Biochemist: The target is an NTR domain-containing protein from oysters (Ostreidae), possibly just one domain of it, and the binder is a 67-residue minibinder.

Target sequence: MYKFKNILQEKGQESWRRYVFKEKHIKQLDRNAEMKVLVILTVLCLSVGYGNSCTCVGVPTNGCDSDYSILGTVIGVQPLGTPPNDERIYTVLVQRIYKTDRPLSFILQIRAYVEGSLCGLLLTPGRQYVISGYYRNSMMWTNACLYTRLFSQIPLNEKLNLDCYNRPRY

Starting binder: VEEEKERIAQELRNQALAVILRLRANAPPEEGIAELREIIRQFRAHGNDENADEFQAYADKQIAKHQ

Structure prediction before any mutation:
Amino acid sequence: MYKFKNILQEKGQESWRRYVFKEKHIKQLDRNAEMKVLVILTVLCLSVGYGNSCTCVGVPTNGCDSDYSILGTVIGVQPLGTPPNDERIYTVLVQRIYKTDRPLSFILQIRAYVEGSLCGLLLTPGRQYVISGYYRNSMMWTNACLYTRLFSQIPLNEKLNLDCYNRPRY
Amino acid sequence: VEEEKERIAQELRNQALAVILRLRANAPPEEGIAELREIIRQFRAHGNDENADEFQAYADKQIAKHQ
Repeated sequence: MYKFKNILQEKGQESWRRYVFKEKHIKQLDRNAEMKVLVILTVLCLSVGYGNSCTCVGVPTNGCDSDYSILGTVIGVQPLGTPPNDERIYTVLVQRIYKTDRPLSFILQIRAYVEGSLCGLLLTPGRQYVISGYYRNSMMWTNACLYTRLFSQIPLNEKLNLDCYNRPRY
Repeated sequence: VEEEKERIAQELRNQALAVILRLRANAPPEEGIAELREIIRQFRAHGNDENADEFQAYADKQIAKHQ
């Protein structure tokens, strides 16, 4: 792939000008074929990036529809199982609670799948996240469709709405 | 009084987080474990045995890794 890209990039601009000039004098329908080829190549490039993504119903802006939502730092990771159904158990130090319907420890175990086809997600140890999810079999879970975000990358206007118990206005 | 207790607990948890992150970055474990023990002592001194027990369990796991 990279070898063909470099060849097209270096020779394509000069060959493309001569080719387009010559084809322009032959017929106008050649332009439509060039546009279709360009669209097809663009779609193929985008499709390579989307092949393993999870499909979610919506895009949440906070964790208030989840069973829990917390601010925490990942302080440990334990792999569990084997591909394609492997999981990670994240050890998270809780720094703030945005929502919970039950008591939470300040050092939590939170599970997620790894594989993108299972809506898995990977959290980086040492980084601070908002983590939102649900309880299943007395275990805390999260996935790529829930509000789980790197805290430093959350826009300020979303940060103001993270706390499900306190409204930003009043 | 409860608000001050929670503020103190949050400060101690922040201090513990800083120590834990240094331990994960391969800082000498003896120093980091000693710092965690002092933070645990402070949790107990302020009547927060719940946090003290949680961080004690973490520290015990770190000690076992080096034996």

What is the site like?

Structural biologist: It spans strands bearing T73, I75, L93 and I107, and loops bearing S105, F106, P125 and G126. The binder faces it with helices 1 and 3. All the structures and changes in binding here come from computation, not measurement. Each variant is compared with the reference, the best design so far.

Biochemist: What do the binder substitutions L17I, R24Y and E54L do together?

Structural biologist: In helix 1, L17 rests on the target's T73 and L93, while R24 touches I75 and P125 and hydrogen-bonds to the I75 backbone. In helix 3, E54 lies against target S105 and F106 and bonds to the backbone of F106 and I107. The variant is strongly disfavored by the calculation, with no reliable pose. Lost hydrogen bonds may contribute, but no substitution can be singled out.

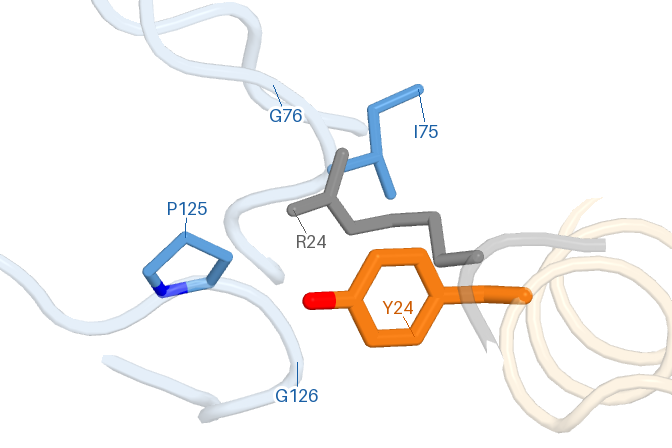
R24Y beside target I75, P125 and G126, with the old side chain gray, the new one orange and target residues blue. Dashes in these pictures mark polar contacts in a single prediction; only those that persist from model to model count as bonds in the text.

Biochemist: And F55L?

Structural biologist: F55, in helix 3, contacts target L93 and I107. Leucine comes out far ahead in the prediction, and this becomes the reference. L55 meets target F106 instead, as does the binder's F43; L17 also reaches target Q95, and E54 exchanges its I107 hydrogen bond for one to S105. The smaller side chain probably lets the binder settle around F106.

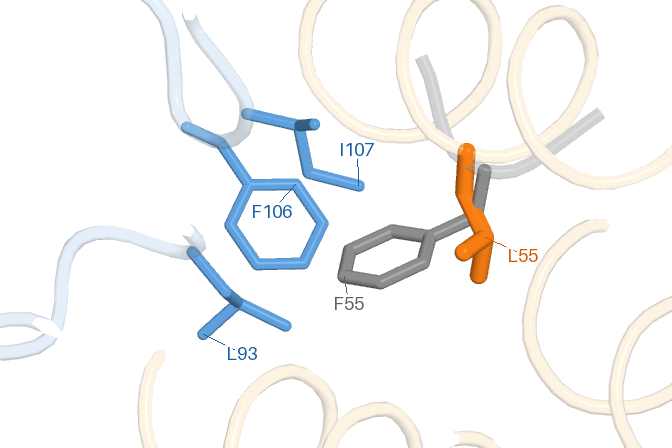
F55L with target L93, F106 and I107.

Biochemist: What about Y58L, a turn further along?

Structural biologist: Y58 spans target I75 and I107. The variant is expected to be a much weaker binder. Leucine reaches only I107, and E54's hydrogen bond reverts from S105 to I107. Bridging both isoleucines seems to take the larger ring.

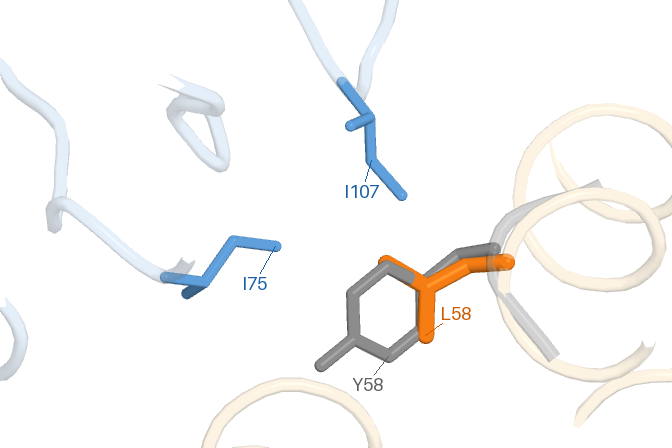
Y58L with target I75 and I107.

Biochemist: How does N26G fare?

Structural biologist: N26 sits in a binder loop without lasting target contact. The substitution is predicted to be neutral, so the reference stays. Glycine makes no steady contact either, and loops often tolerate its flexibility.

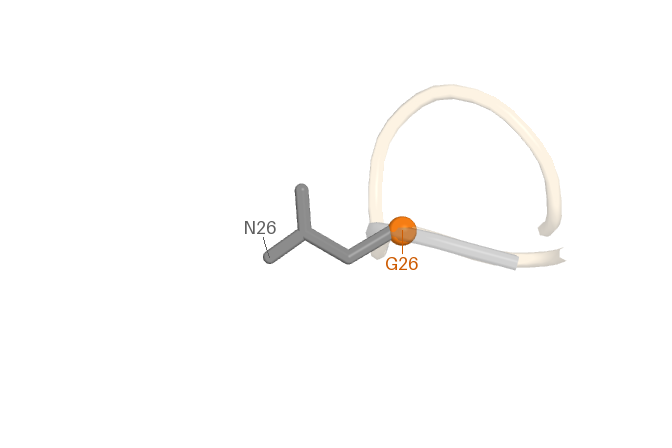
N26G, with no target residue close enough to draw.

Biochemist: What happens with L55V?

Structural biologist: L55 leans on target F106. Valine is far inferior by the score. It still touches F106, but the binder's F43 loses that ring, Y58 loses target I107, and E54 bonds to I107 instead of S105. Short, beta-branched valine may support the surrounding packing poorly.

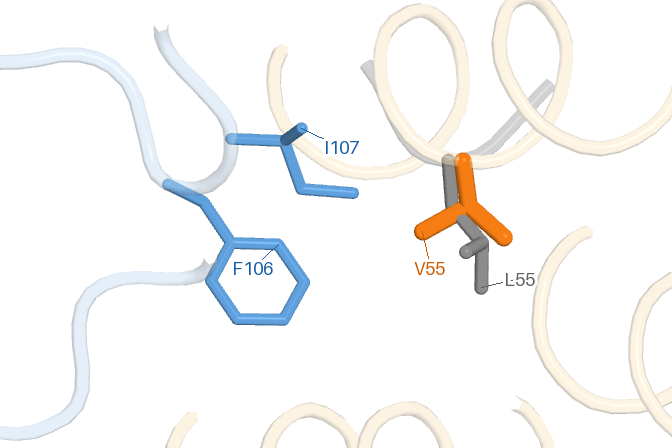
L55V with target F106 and I107.

Biochemist: And R13A, E50K and A59L combined?

Structural biologist: R13, in helix 1, lies against target F106; E50 and A59, in helix 3, have no steady target partner. The combination comes out far behind in the prediction. A13 still touches F106, K50 bonds to the backbone of target L104, and E54 switches from S105 to I107. Alanine may cover the ring less well, though the three effects are entangled.

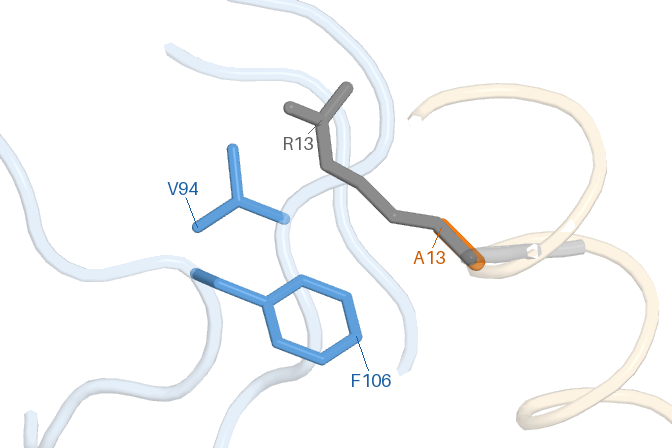
R13A with target V94 and F106.

Biochemist: What does A16G do?

Structural biologist: A16, in helix 1, only grazes target F106. Glycine is predicted to be highly deleterious, and the binder has no dependable placement. So slight a contact hardly explains that; glycine may instead destabilize the helix.

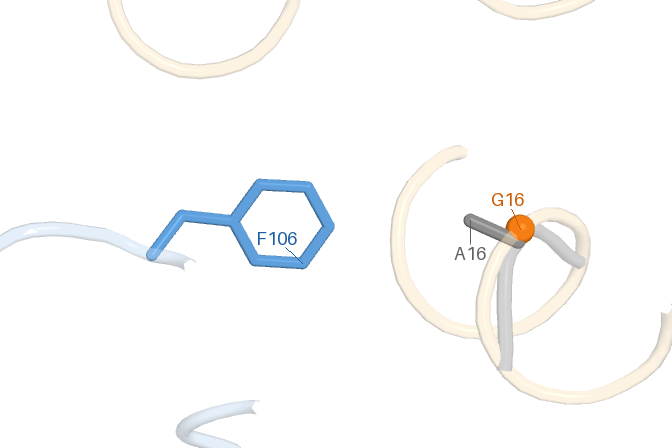
A16G, overlaid on the reference pose, with target F106.

Biochemist: What about E50K alone?

Structural biologist: E50 has no persistent contact with the target. Lysine is favored by the calculation and joins F55L in the reference. It hydrogen-bonds to the backbone of target L104, plausibly because its amine can donate to a carbonyl, as a carboxylate cannot. The earlier triple's setback therefore probably involves R13A, A59L or both.

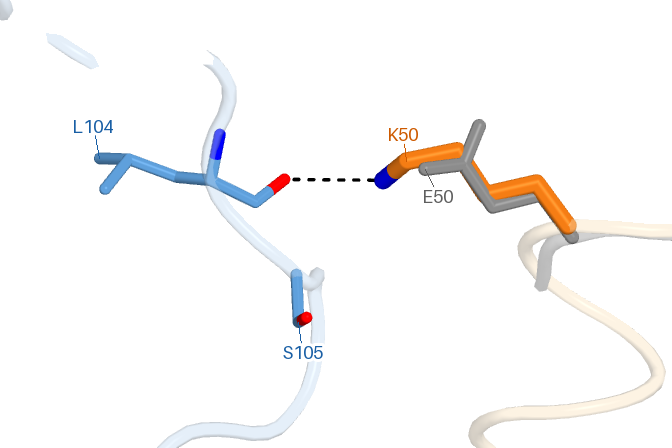
E50K with target L104 and S105.

Biochemist: How do V1S, R13L and H46E fare?

Structural biologist: R13 contacts target F106, while V1 at the binder's N-terminus and H46 in helix 2 lack steady contacts. The variant is much inferior by the score, and its pose is uncertain. R13L is the natural suspect, being at the interface, but it is not isolated here.

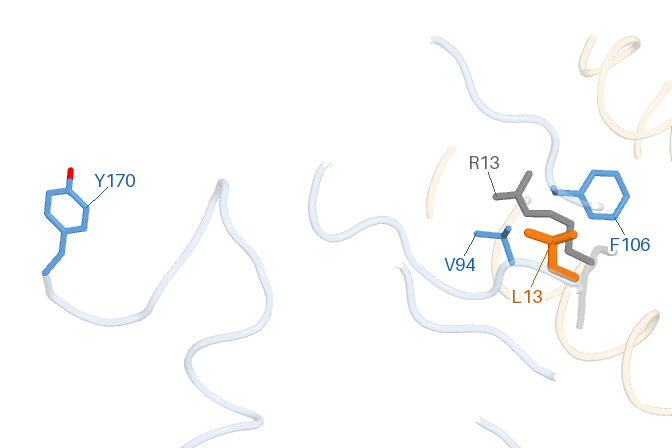
R13L with target V94, F106 and Y170.

Biochemist: And E54H?

Structural biologist: E54 nestles against target S105 and F106, hydrogen-bonding to the serine and the F106 backbone. The calculation heavily disfavors histidine. It only touches S105, making neither bond, and the binder's K50 loses its bond to L104. A carboxylate seems better suited to this loop's hydrogen-bond donors.

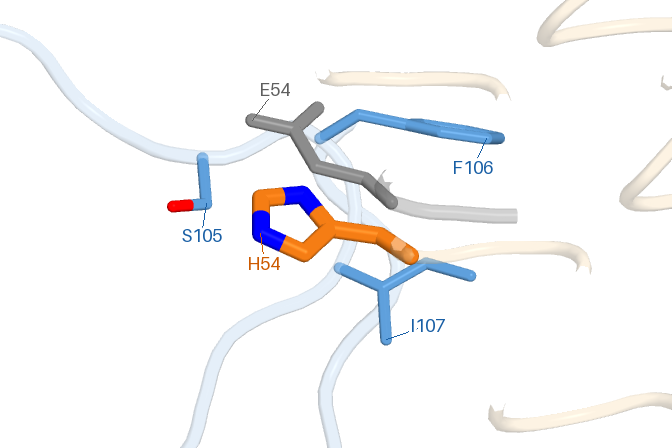
E54H with target S105, F106 and I107.

Biochemist: What is the effect of R13M?

Structural biologist: It replaces the arginine lying on target F106. A far weaker binder is expected, with no trustworthy pose. Methionine is also long and flexible, so arginine's charged tip may matter, although the packing contact does not reveal why.

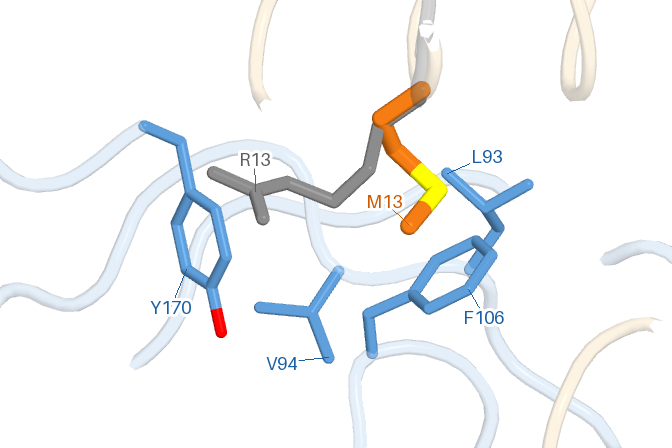
R13M, overlaid on the reference pose, with target L93, V94, F106 and Y170.

Biochemist: What about R24L, N51W and L55I together?

Structural biologist: R24 touches target I75 and bonds to its backbone; N51 and L55, in helix 3, both meet target F106. This variant comes out behind in the prediction. The new side chains keep those packing partners, but leucine cannot make the hydrogen bond, and the pose shifts. The binder's L21 gains target G126, Y58 bonds to the I75 backbone and E54 to that of I107, while F43 loses F106, K50 loses L104 and E54 loses its S105 bond. The gains apparently fall short of the losses, with no single substitution clearly responsible.

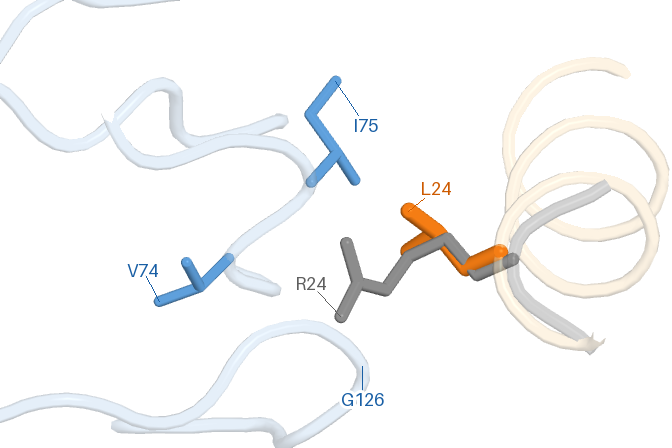
R24L, with the old binder overlaid on the new pose, beside target V74, I75 and G126.

Biochemist: And L21I, R24H and E54R?

Structural biologist: L21, in helix 1, brushes target T73 and G126; R24 holds target I75, and E54 bonds to S105 and F106. The set is predicted to be severely deleterious, leaving no convincing pose. Reversing the charge at 54 could disrupt the loop's hydrogen bonds, though the other substitutions may contribute.

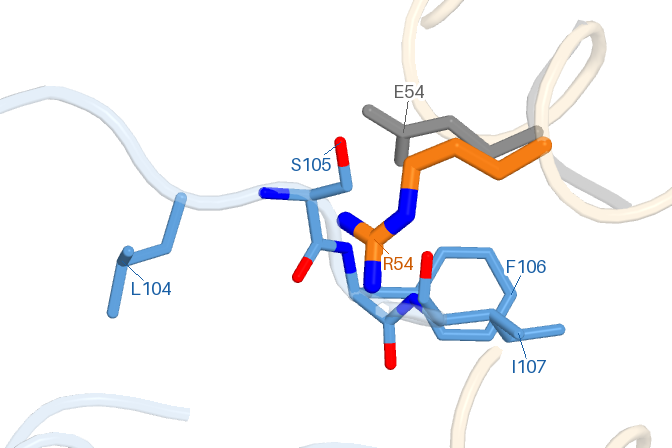
E54R, overlaid on the reference pose, with target L104, S105, F106 and I107.

Biochemist: How does R13Q compare?

Structural biologist: The contact in question is again R13 against target F106. Glutamine falls far behind in the prediction, and the binder cannot be placed reliably. Polarity alone seems insufficient, which suggests a role for arginine's reach, charge or flat guanidinium group.

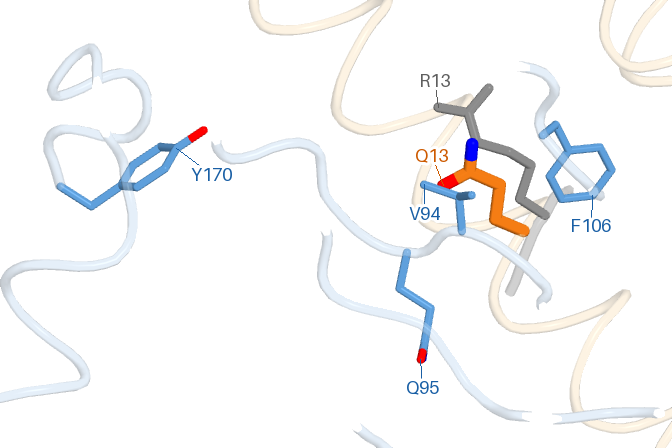
R13Q with target V94, Q95, F106 and Y170.

Biochemist: What does N51M do?

Structural biologist: N51 sits against target F106. Methionine is strongly disfavored by the calculation. It keeps that contact, but the binder's L55 loses the ring, K50 loses its L104 bond, and E54 trades its S105 bond for I107. A longer side chain probably crowds its neighbors around F106.

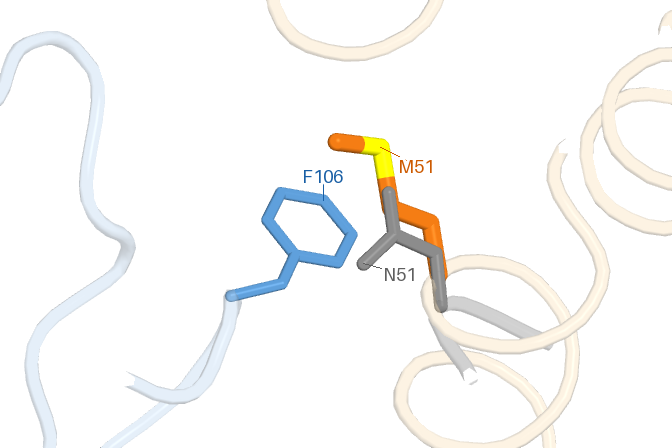
N51M with target F106.

Biochemist: And Q10F, L17F and I20Q, all in helix 1?

Structural biologist: Q10 bonds to the backbone of target Q95, L17 covers T73, L93 and Q95, and I20 rests on I75. The variant is expected to be a much weaker binder, and no clear pose emerges. Each substitution has a plausible cost: F10 cannot make the side-chain hydrogen bond, F17 adds bulk, and Q20 brings an amide to a nonpolar patch.

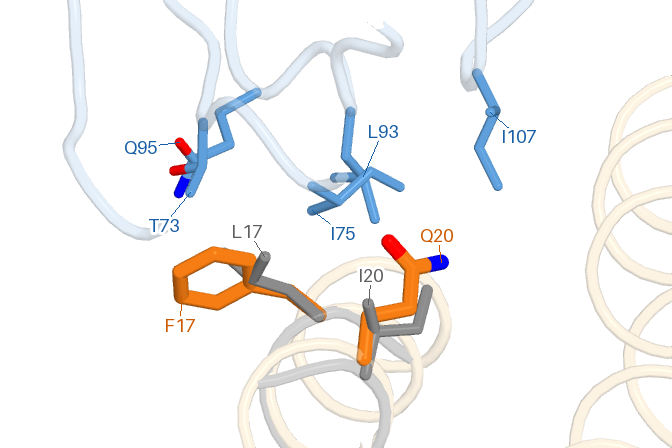
L17F and I20Q, overlaid on the reference pose, with target T73, I75, L93, Q95 and I107.

Biochemist: What about V1D, N26G and P29V?

Structural biologist: V1 and N26 lie in binder loops and P29 in helix 2, all without steady target contact. This variant is superior by the score, and all three substitutions enter the reference. The new residues make no steady contacts either, so the interface does not explain it. N26G alone is neutral in an earlier background, hinting at the other two or the combination.

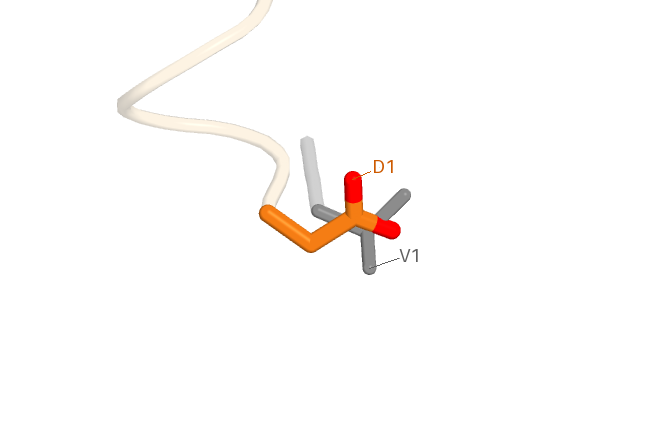
V1D, with no target residue close enough to draw.

Biochemist: And R24H by itself?

Structural biologist: R24 lies on target I75 and bonds to its backbone. Histidine is predicted to be deleterious. It keeps no lasting target contact, probably because it is too short to reach the strand.

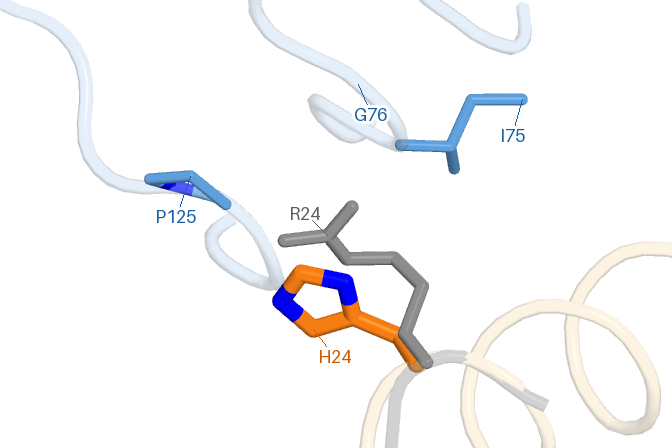
R24H with target I75, G76 and P125.

Biochemist: How do R13Y, L17M and K50T fare?

Structural biologist: R13 meets target F106, L17 covers T73, L93 and Q95, and K50 bonds to the L104 backbone. The variant comes out far behind in the prediction, without a credible pose. Threonine probably lacks lysine's reach, and other replacements of R13 also fare poorly, but the contributions cannot be separated.

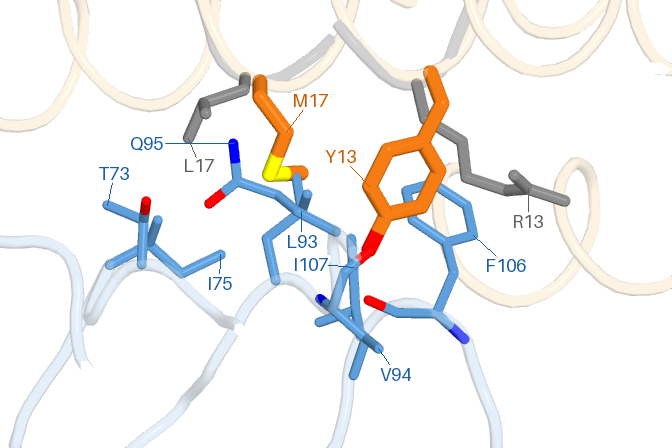
R13Y and L17M, overlaid on the reference pose, with target T73, L93, Q95 and F106.

Biochemist: Which design is best overall?

Structural biologist: The one carrying V1D, N26G, P29V, E50K and F55L. It is far superior to the start by the score, and its interface is predicted with confidence.

Its sequence: DEEEKERIAQELRNQALAVILRLRAGAPVEEGIAELREIIRQFRAHGNDKNADELQAYADKQIAKHQ

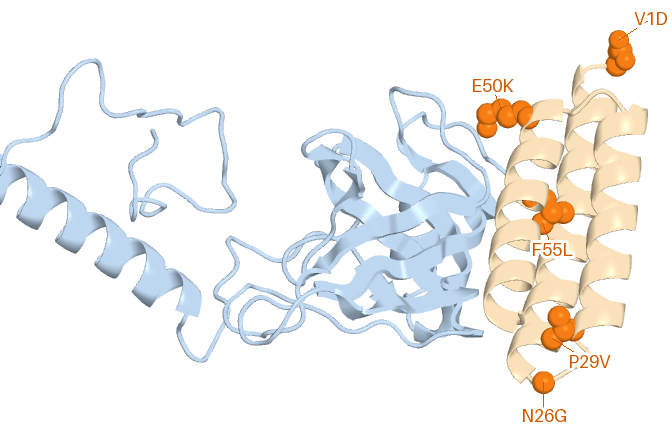
The whole final complex, with the target pale blue, the binder pale orange and side chains that differ from the start as orange spheres.

Biochemist: So what does this target want from a binder?

Structural biologist: The predictions favor a close fit around target F106, supplied by the binder's R13, F43, N51, E54 and L55. Leucine suits 55 better than phenylalanine or valine, compact asparagine suits 51 better than methionine, and every variant lacking arginine at 13 falls far behind. Along the same target loop, they favor hydrogen bonds: glutamate at 54 for S105 and the F106 backbone, and lysine at 50 for the L104 backbone.

On the strands, they favor tyrosine at 58 to span target I75 and I107, and arginine at 24 to reach the I75 backbone. The binder's L17 and I20 add aliphatic packing, though they are varied only in combinations. The predictions argue against glycine at 16, shorter side chains at 24 or 58, and assuming that more hydrophobic bulk near F106 will help.